Engineer: The target is 8-oxo-dGTP diphosphatase from Actinomycetes: MAKRINVVGAVLTEGTKVLAAQRGEAMSLAGFWEFPGGKIEHGETPQQALRRELQEELLCTAEIGEKVTTTEYDYDFGTVILTTFFGTIVDQEPTLTEHAEVRWVEAAELANLPWAPADVPAVDLVVAHFAA

The starting binder is a nanobody, numbered sequentially rather than by an antibody scheme: QVQLVESGGGMVQPGGSLRLSCAASGFTFSDYQMSWVRRAPGKGPEWVSSIIWDGSITLYADSVKGRFTISRDNAKNTLYLQMNSLKPEDTALYYCAKHSIDPTDNKVDWGQGTQVTVSS

Here is the predicted structure of the unmutated complex.
């Protein structure tokens, strides 16, 4: 039976810019871009998991807002179920711990990055959100 | 049983070129994303470049774009890094890395590395 893995990702906004994170050397899909986040652990709500992951990965606190989407992507090993939320950083600028880079990117330019496949549907919705 | 053996390092002058190789065994090479990672003296690991299983997508750190080219030969189970226009800041131990096929899994297999020294 193929794995099904529940993950969360943050669409962190600052004005018309969105934070994108480049996967680092110790991650699968190293070099691809993603919304920062990670697996939901036992006993966590999606929002709890997202706050924890942002503190671990970026050393920052975010106010988590509305859900963007929940999507599934089938990899050869199994299915990733990604739930994304809008959010804003409330304390300090992101500090890299695992990612190779973080970048504030104009929403209209997000699609120019090589996104991890599971993130692409959320990217499309975010681009549409800022174009409206 | 995963084995990754890097070779092709050495000492070169700034502006010079080297080609690194990584011979892979103990797994189905053509199923996996591979990358090059370097560790400069006194620094932590730095991702350099990645190539997906079939070679159709390549990715580069900004610091090496336009100078380095990653490639793979799945028939020979070998990963390559062509390094041109080398700079002193490229001095590092260069590792071949095999990544898990699960994007939520942070397991990486490393080789022993090959030393690149760019001396002024």
């Amino acid at each position: 039976m193929a794995k099904r893995i529940n993950v969360v990702g943050a669409v962190l906004t600052e004005g018309t810019k969105v934070l994108a994170a480049q996967r680092g050397e110790a991650m699968s899909l190293a070099g691809f871009w993603e919304f920062p986040g990670g697996k939901i652990e036992h006993g966590e709500t999606p929002q709890q998991a997202l706050r924890r992951e942002l503190q671990e990965e970026l050393l920052c606190t975010a106010e988590i807002g509305e859900k963007v989407t929940t999507t599934e992507y089938d990899y050869d090993f199994g299915t990733v179920i990604l739930t994304t939320f809008f959010g804003t950083i409330v304390d300090q600028e992101p500090t890299l711990t695992e990612h190779a880079e973080v970048r504030w990117v104009e929403a209209a330019e997000l699609a120019n990055l090589p996104w991890a496949p599971a993130d692409v549907p959320a990217v499309d919705l975010v681009v549409a959100h800022f174009a409206a | 049983q995963v084995q990754l053996v890097e070779s092709g390092g050495g000492m070169v002058q700034p502006g010079g070129s080297l080609r690194l190789s990584c011979a892979a065994s103990g797994f189905t090479f053509s199923d996996y994303q591979m990358s090059w990672v370097r560790r400069a003296p006194g620094k932590g690991p730095e991702w350099v470049s990645s190539i997906i299983w079939d070679g159709s997508i390549t990715l580069y750190a900004d610091s090496v774009k336009g100078r380095f080219t990653i490639s793979r030969d799945n028939a020979k189970n070998t990963l390559y890094l062509q390094m041109n226009s080398l700079k002193p800041e490229d001095t590092a131990l260069y590792y071949c890395a095999k990544h898990s096929i699960d994007p939520t899994d942070n397991k990486v297999d490393w080789g022993q590395g090959t030393q690149v020294t760019v001396s002024s």

What does the site look like?

Analyst: Every structure and binding effect here is predicted, not measured. The site centres on the target stretch from E25 to F32. Binder Q33, S50 and H99, one from each CDR, hydrogen-bond to its backbone. Framework residues V37, P45, W47 and W110 surround target E25, while I52, I57 and L59 of CDR2 cover target F32. The tip of CDR3 reaches target Y75 and F77.

Engineer: What happens in the first step, S50R?

Analyst: Predicted binding is sharply reduced, so the starting design stays. The small CDR2 serine hydrogen-bonds to the backbone of target A30, and with arginine the nanobody cannot be placed reliably. So close to the target backbone, there is probably no room for a long side chain.

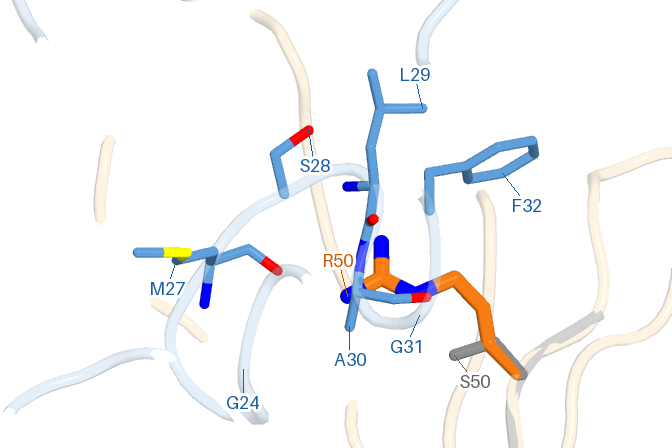
S50R laid onto the earlier design's pose, with the old side chain gray, the new one orange and target residues, including L29, A30 and G31, blue. Here and below, any dashes link polar atoms that lie close in one sampled model; a bond that most other predictions lack is treated as absent in the text.

Engineer: And N106V, in CDR3?

Analyst: It is far inferior by the score and is dropped. Asparagine brushes target A26, M27, S28 and E98, whereas valine only grazes A26. Such light contacts hardly explain so large a loss, though the position may prefer a polar side chain.

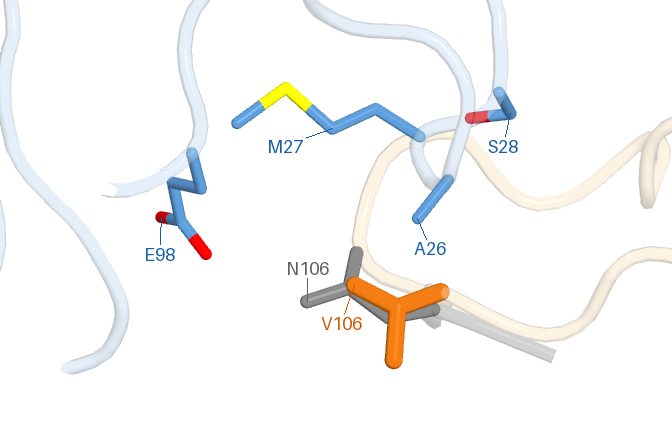
N106V beside target A26, M27, S28 and E98.

Engineer: What does W53H do?

Analyst: Predicted binding is improved, making this the best design so far. Neither tryptophan nor the smaller, more polar histidine keeps a lasting contact with the target from this CDR2 position, so the contacts do not explain the gain.

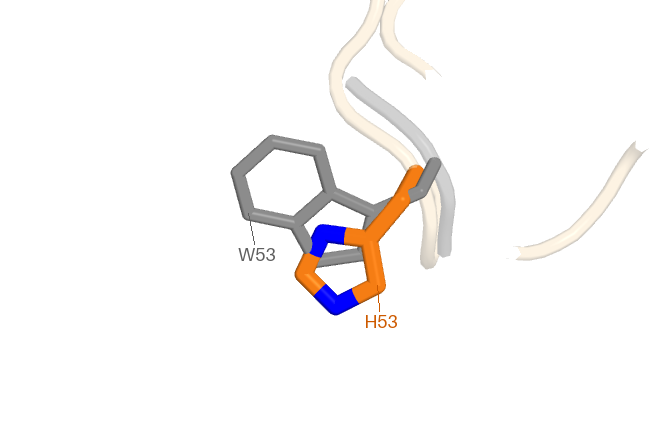
W53H, with no target residue near enough to be drawn.

Engineer: How does H99K+I101A fare on that background?

Analyst: The pair is predicted to be very damaging and is not kept. Binder H99 hydrogen-bonds to the backbone of target M27 and rests against S28, while binder I101 lies on target F77. The variant has no dependable pose. A flexible charge replacing the ring, or the loss of hydrophobic bulk, could be responsible.

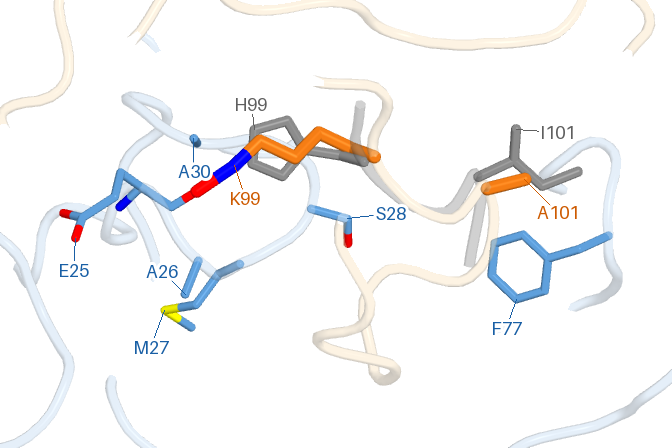
H99K+I101A near target M27, S28 and F77.

Engineer: What about K107D+V108A, further along CDR3?

Analyst: This is predicted to boost binding, and both changes join W53H in the best design so far. The lysine has no stable target contact, and aspartate just grazes target A26, against which alanine packs as valine does. Elsewhere, binder H99 gains packing against target M27 and A30, and a backbone hydrogen bond to target S28 shifts from binder P103 to S100. The loop may seat better, but neither change can be credited alone.

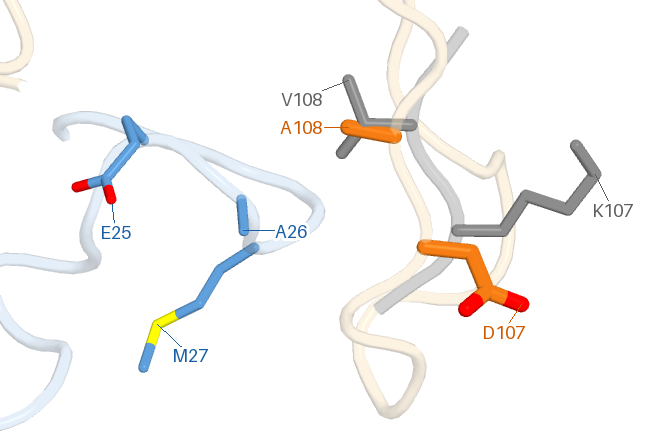
K107D+V108A beside target E25, A26 and M27.

Engineer: What comes of H99M?

Analyst: Predicted binding is greatly reduced, so histidine stays. Its ring fits against target M27, S28 and A30 and hydrogen-bonds to the M27 backbone. Methionine loses that bond and only skims these residues and E25, and binder A108 loses its packing on target A26. This suggests that the exposed target backbone needs a polar partner here.

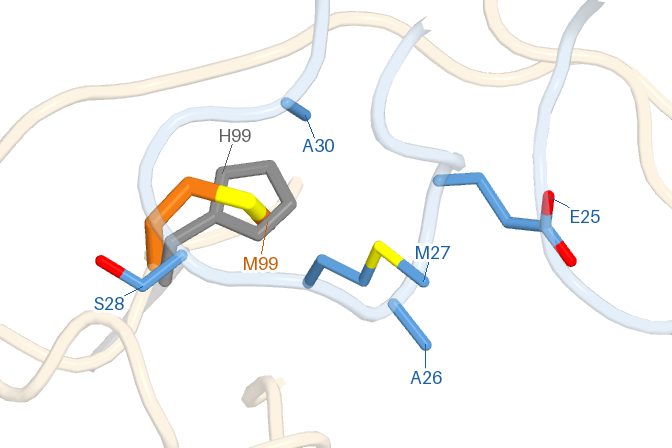
H99M among target E25, M27, S28 and A30.

Engineer: And the step to L59F+D107L?

Analyst: By the score it is far inferior, and it is set aside. Binder L59 sits against target G31, F32 and P114, and binder D107 lightly touches target A26. After the changes, no trustworthy pose emerges. Phenylalanine may be too bulky, or leucine ill suited to the interface edge, but the two effects cannot be separated.

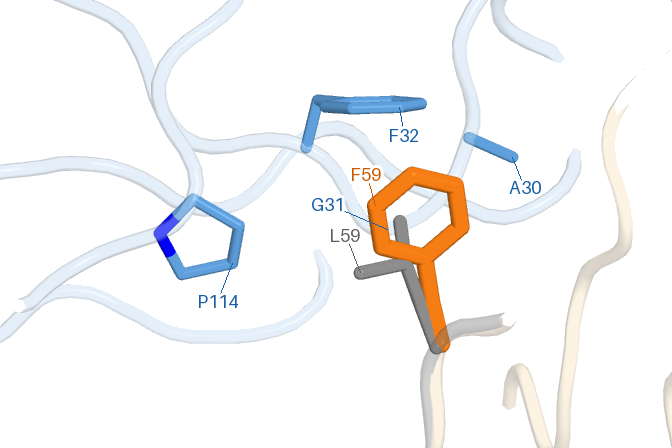
L59F laid onto the earlier design's pose, near target G31, F32 and P114.

Engineer: How about I52L+H99N?

Analyst: It is predicted to diminish binding and is not carried forward. Leucine covers target F32 as isoleucine does. Asparagine keeps the hydrogen bond to the target M27 backbone and adds one to that of E25, but lacks the ring's packing. Binder D102 gains a salt bridge to target K3, while binder S100 loses its backbone bond to target S28. Hydrogen bonding alone may not replace histidine, although I52L could share the blame.

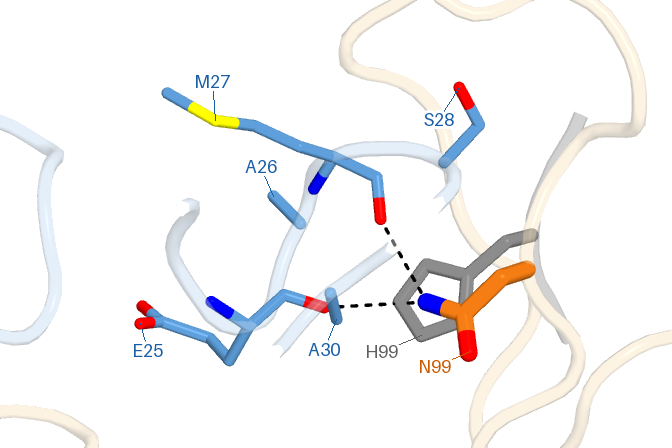
H99N with target E25, M27, S28 and A30.

Engineer: What is the effect of Q33I+P103Y?

Analyst: Predicted binding is heavily reduced, and neither change stays. Isoleucine in CDR1 still touches target L29 but cannot make glutamine's hydrogen bonds to the L29 and A30 backbone. Tyrosine keeps proline's contacts with target R23, L29, Y75 and F77, adding V80 and a backbone bond to S28. Yet binder S100 and D105 lose their backbone bonds to target S28, and binder D102 comes off target F77. The added contacts apparently do not repay the disrupted network.

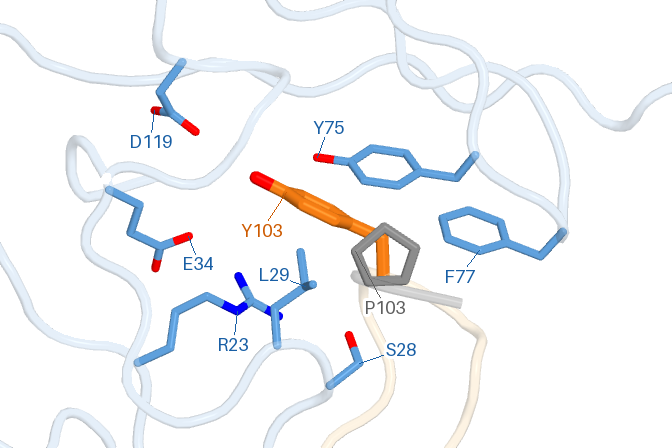
P103Y among target R23, S28, L29, Y75 and F77.

Engineer: And S50G+I52E, both in CDR2?

Analyst: That is inferior by the score, so the best design so far stands. Glycine gives up serine's hydrogen bond to target A30. Glutamate still lies against target F32, though a charged group is generally a poorer partner for an aromatic face. Binder H99 also loses its packing on target S28. Either change could account for the decline.

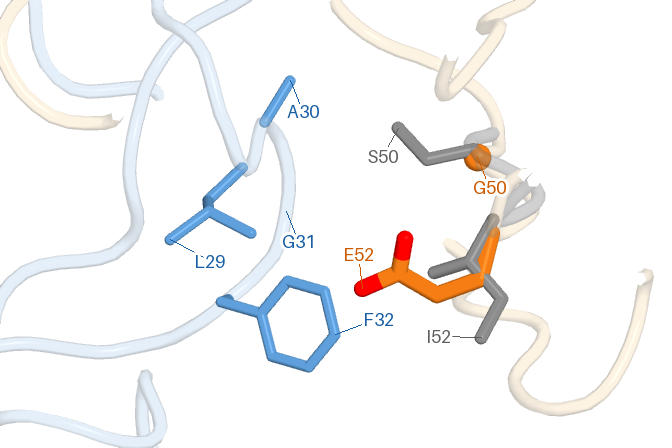
S50G+I52E beside target A30, G31 and F32.

Engineer: What does H99V+P103Y give?

Analyst: It is predicted to be severely damaging and is discarded. Histidine's bond to target M27 and proline's fit against target L29, Y75 and F77 give way to a complex too uncertain to read. Valine has no side-chain hydrogen bond to offer, which fits the result with methionine, but tyrosine may contribute too.

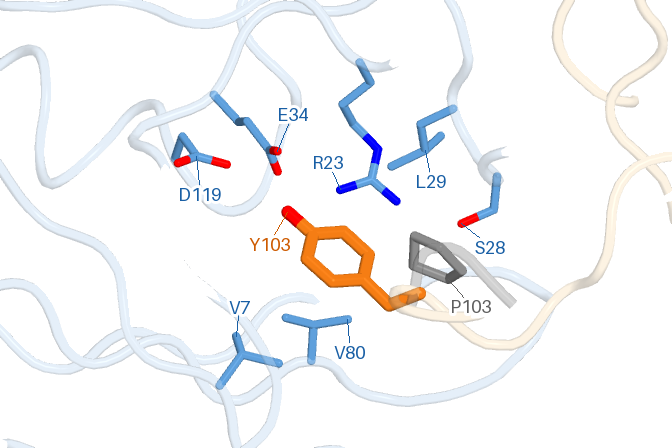
P103Y near target V7, R23, L29 and V80.

Engineer: And H99I+P103F?

Analyst: Predicted binding is again much reduced, and binder H99 and P103 remain. The variant has no credible placement to compare with their contacts around target M27 and F77. Isoleucine cannot supply histidine's bond, and phenylalanine adds bulk while removing proline's constraint on the loop, so both are plausible causes.

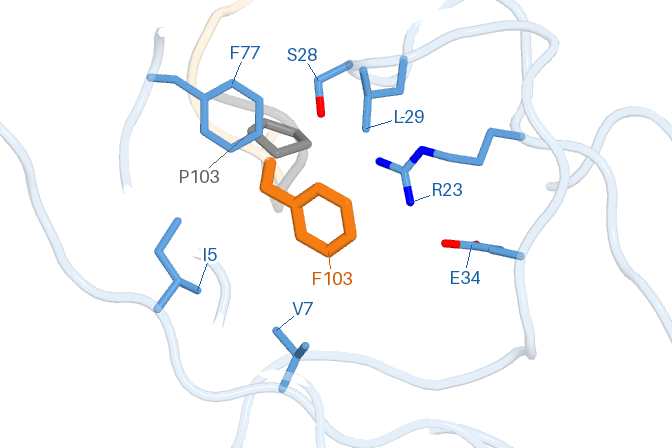
P103F near target I5, R23, L29 and F77.

Engineer: How does T104W+A108M turn out?

Analyst: It is predicted to diminish binding strongly and is left behind. Binder T104 nestles against target I5 and K39, and binder A108 against target A26. With both side chains enlarged, the binding mode is unresolved. Crowding at either position is a reasonable guess.

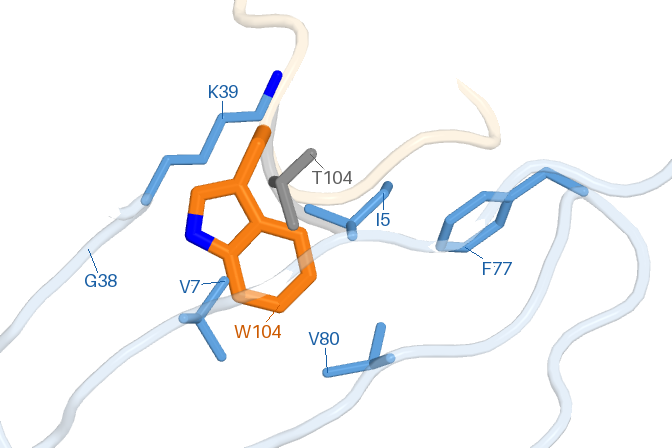
T104W beside target I5, V7, K39 and F77.

Engineer: What about S50L+P103A?

Analyst: This step is far inferior by the score and is not adopted. Serine's bond to target A30 and proline's packing on target L29, Y75 and F77 are at stake, and the variant finds no reliable position. Leucine brings bulk without a hydroxyl, perhaps crowding the site as arginine may, while alanine could loosen CDR3.

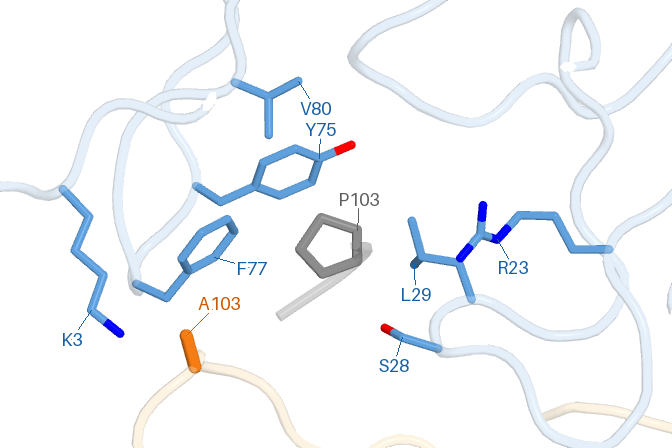
P103A laid onto the earlier design's pose, near target R23, L29, Y75 and F77.

Engineer: And L59T+I101T?

Analyst: The prediction is that it is highly damaging, so both are dropped. Binder T59 keeps leucine's contacts with target G31 and P114 but loses F32. Binder T101 only skims target S28, Y75 and F77, where isoleucine packs against F77. Binder H99 and A108 also lose their packing on target M27 and A26, respectively. Short, polar threonines probably cover the target's aromatic rings poorly.

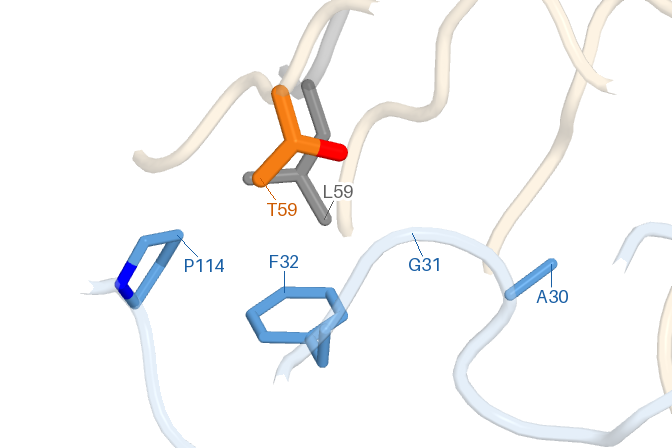
L59T beside target G31, F32 and P114.

Engineer: What happens with D31N+N106K?

Analyst: The pair is predicted to be advantageous and gives the best design so far. Where binder N106 only brushes target A26, M27 and E98, lysine forms salt bridges with target E57 and E98 and packs against E98. Binder position 31, in CDR1, has no persistent target contact before or after. A long, positive side chain reaching an acidic patch is the likelier explanation, although N106K is not tried alone.

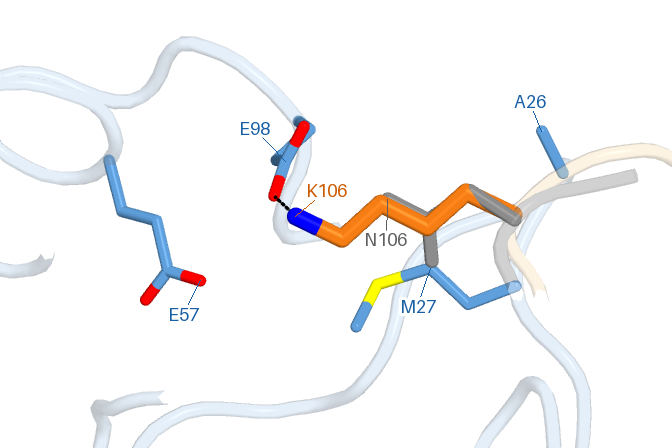
N106K with target A26, M27, E57 and E98.

Engineer: Which design is best overall?

Analyst: The one carrying D31N+W53H+N106K+K107D+V108A. Its predicted binding is greatly improved over the start, and its interface is modelled with confidence. Its sequence is: QVQLVESGGGMVQPGGSLRLSCAASGFTFSNYQMSWVRRAPGKGPEWVSSIIHDGSITLYADSVKGRFTISRDNAKNTLYLQMNSLKPEDTALYYCAKHSIDPTDKDADWGQGTQVTVSS

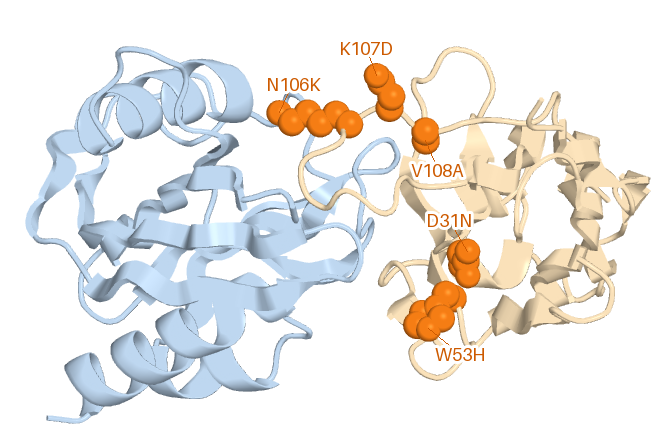
The final complex, with the target pale blue, the binder pale orange and the side chains that differ from the start as orange spheres.

Engineer: So what does this target want from a binder?

Analyst: The predictions favor polar partners for the target backbone from M27 to A30: glutamine at binder position 33, a small serine at 50, and histidine at 99, which both bonds and packs. Around them, they favor hydrophobic cover, with binder I52, I57 and L59 on target F32, binder I101 and P103 on target F77, and the framework enclosing target E25. Binder CDR3 does best when its backbone bonds to target S28, with compact residues at 104 and 108 and lysine at 106 facing target E57 and E98. Histidine is also preferred to tryptophan at binder position 53, for unclear reasons.

The clearest things to avoid in the binder are arginine at 50, methionine at 99 and valine at 106. Bulky aromatics at 59, 103 and 104, and polar replacements at 52, 59 and 101, are also disfavored, though that evidence comes only from paired changes.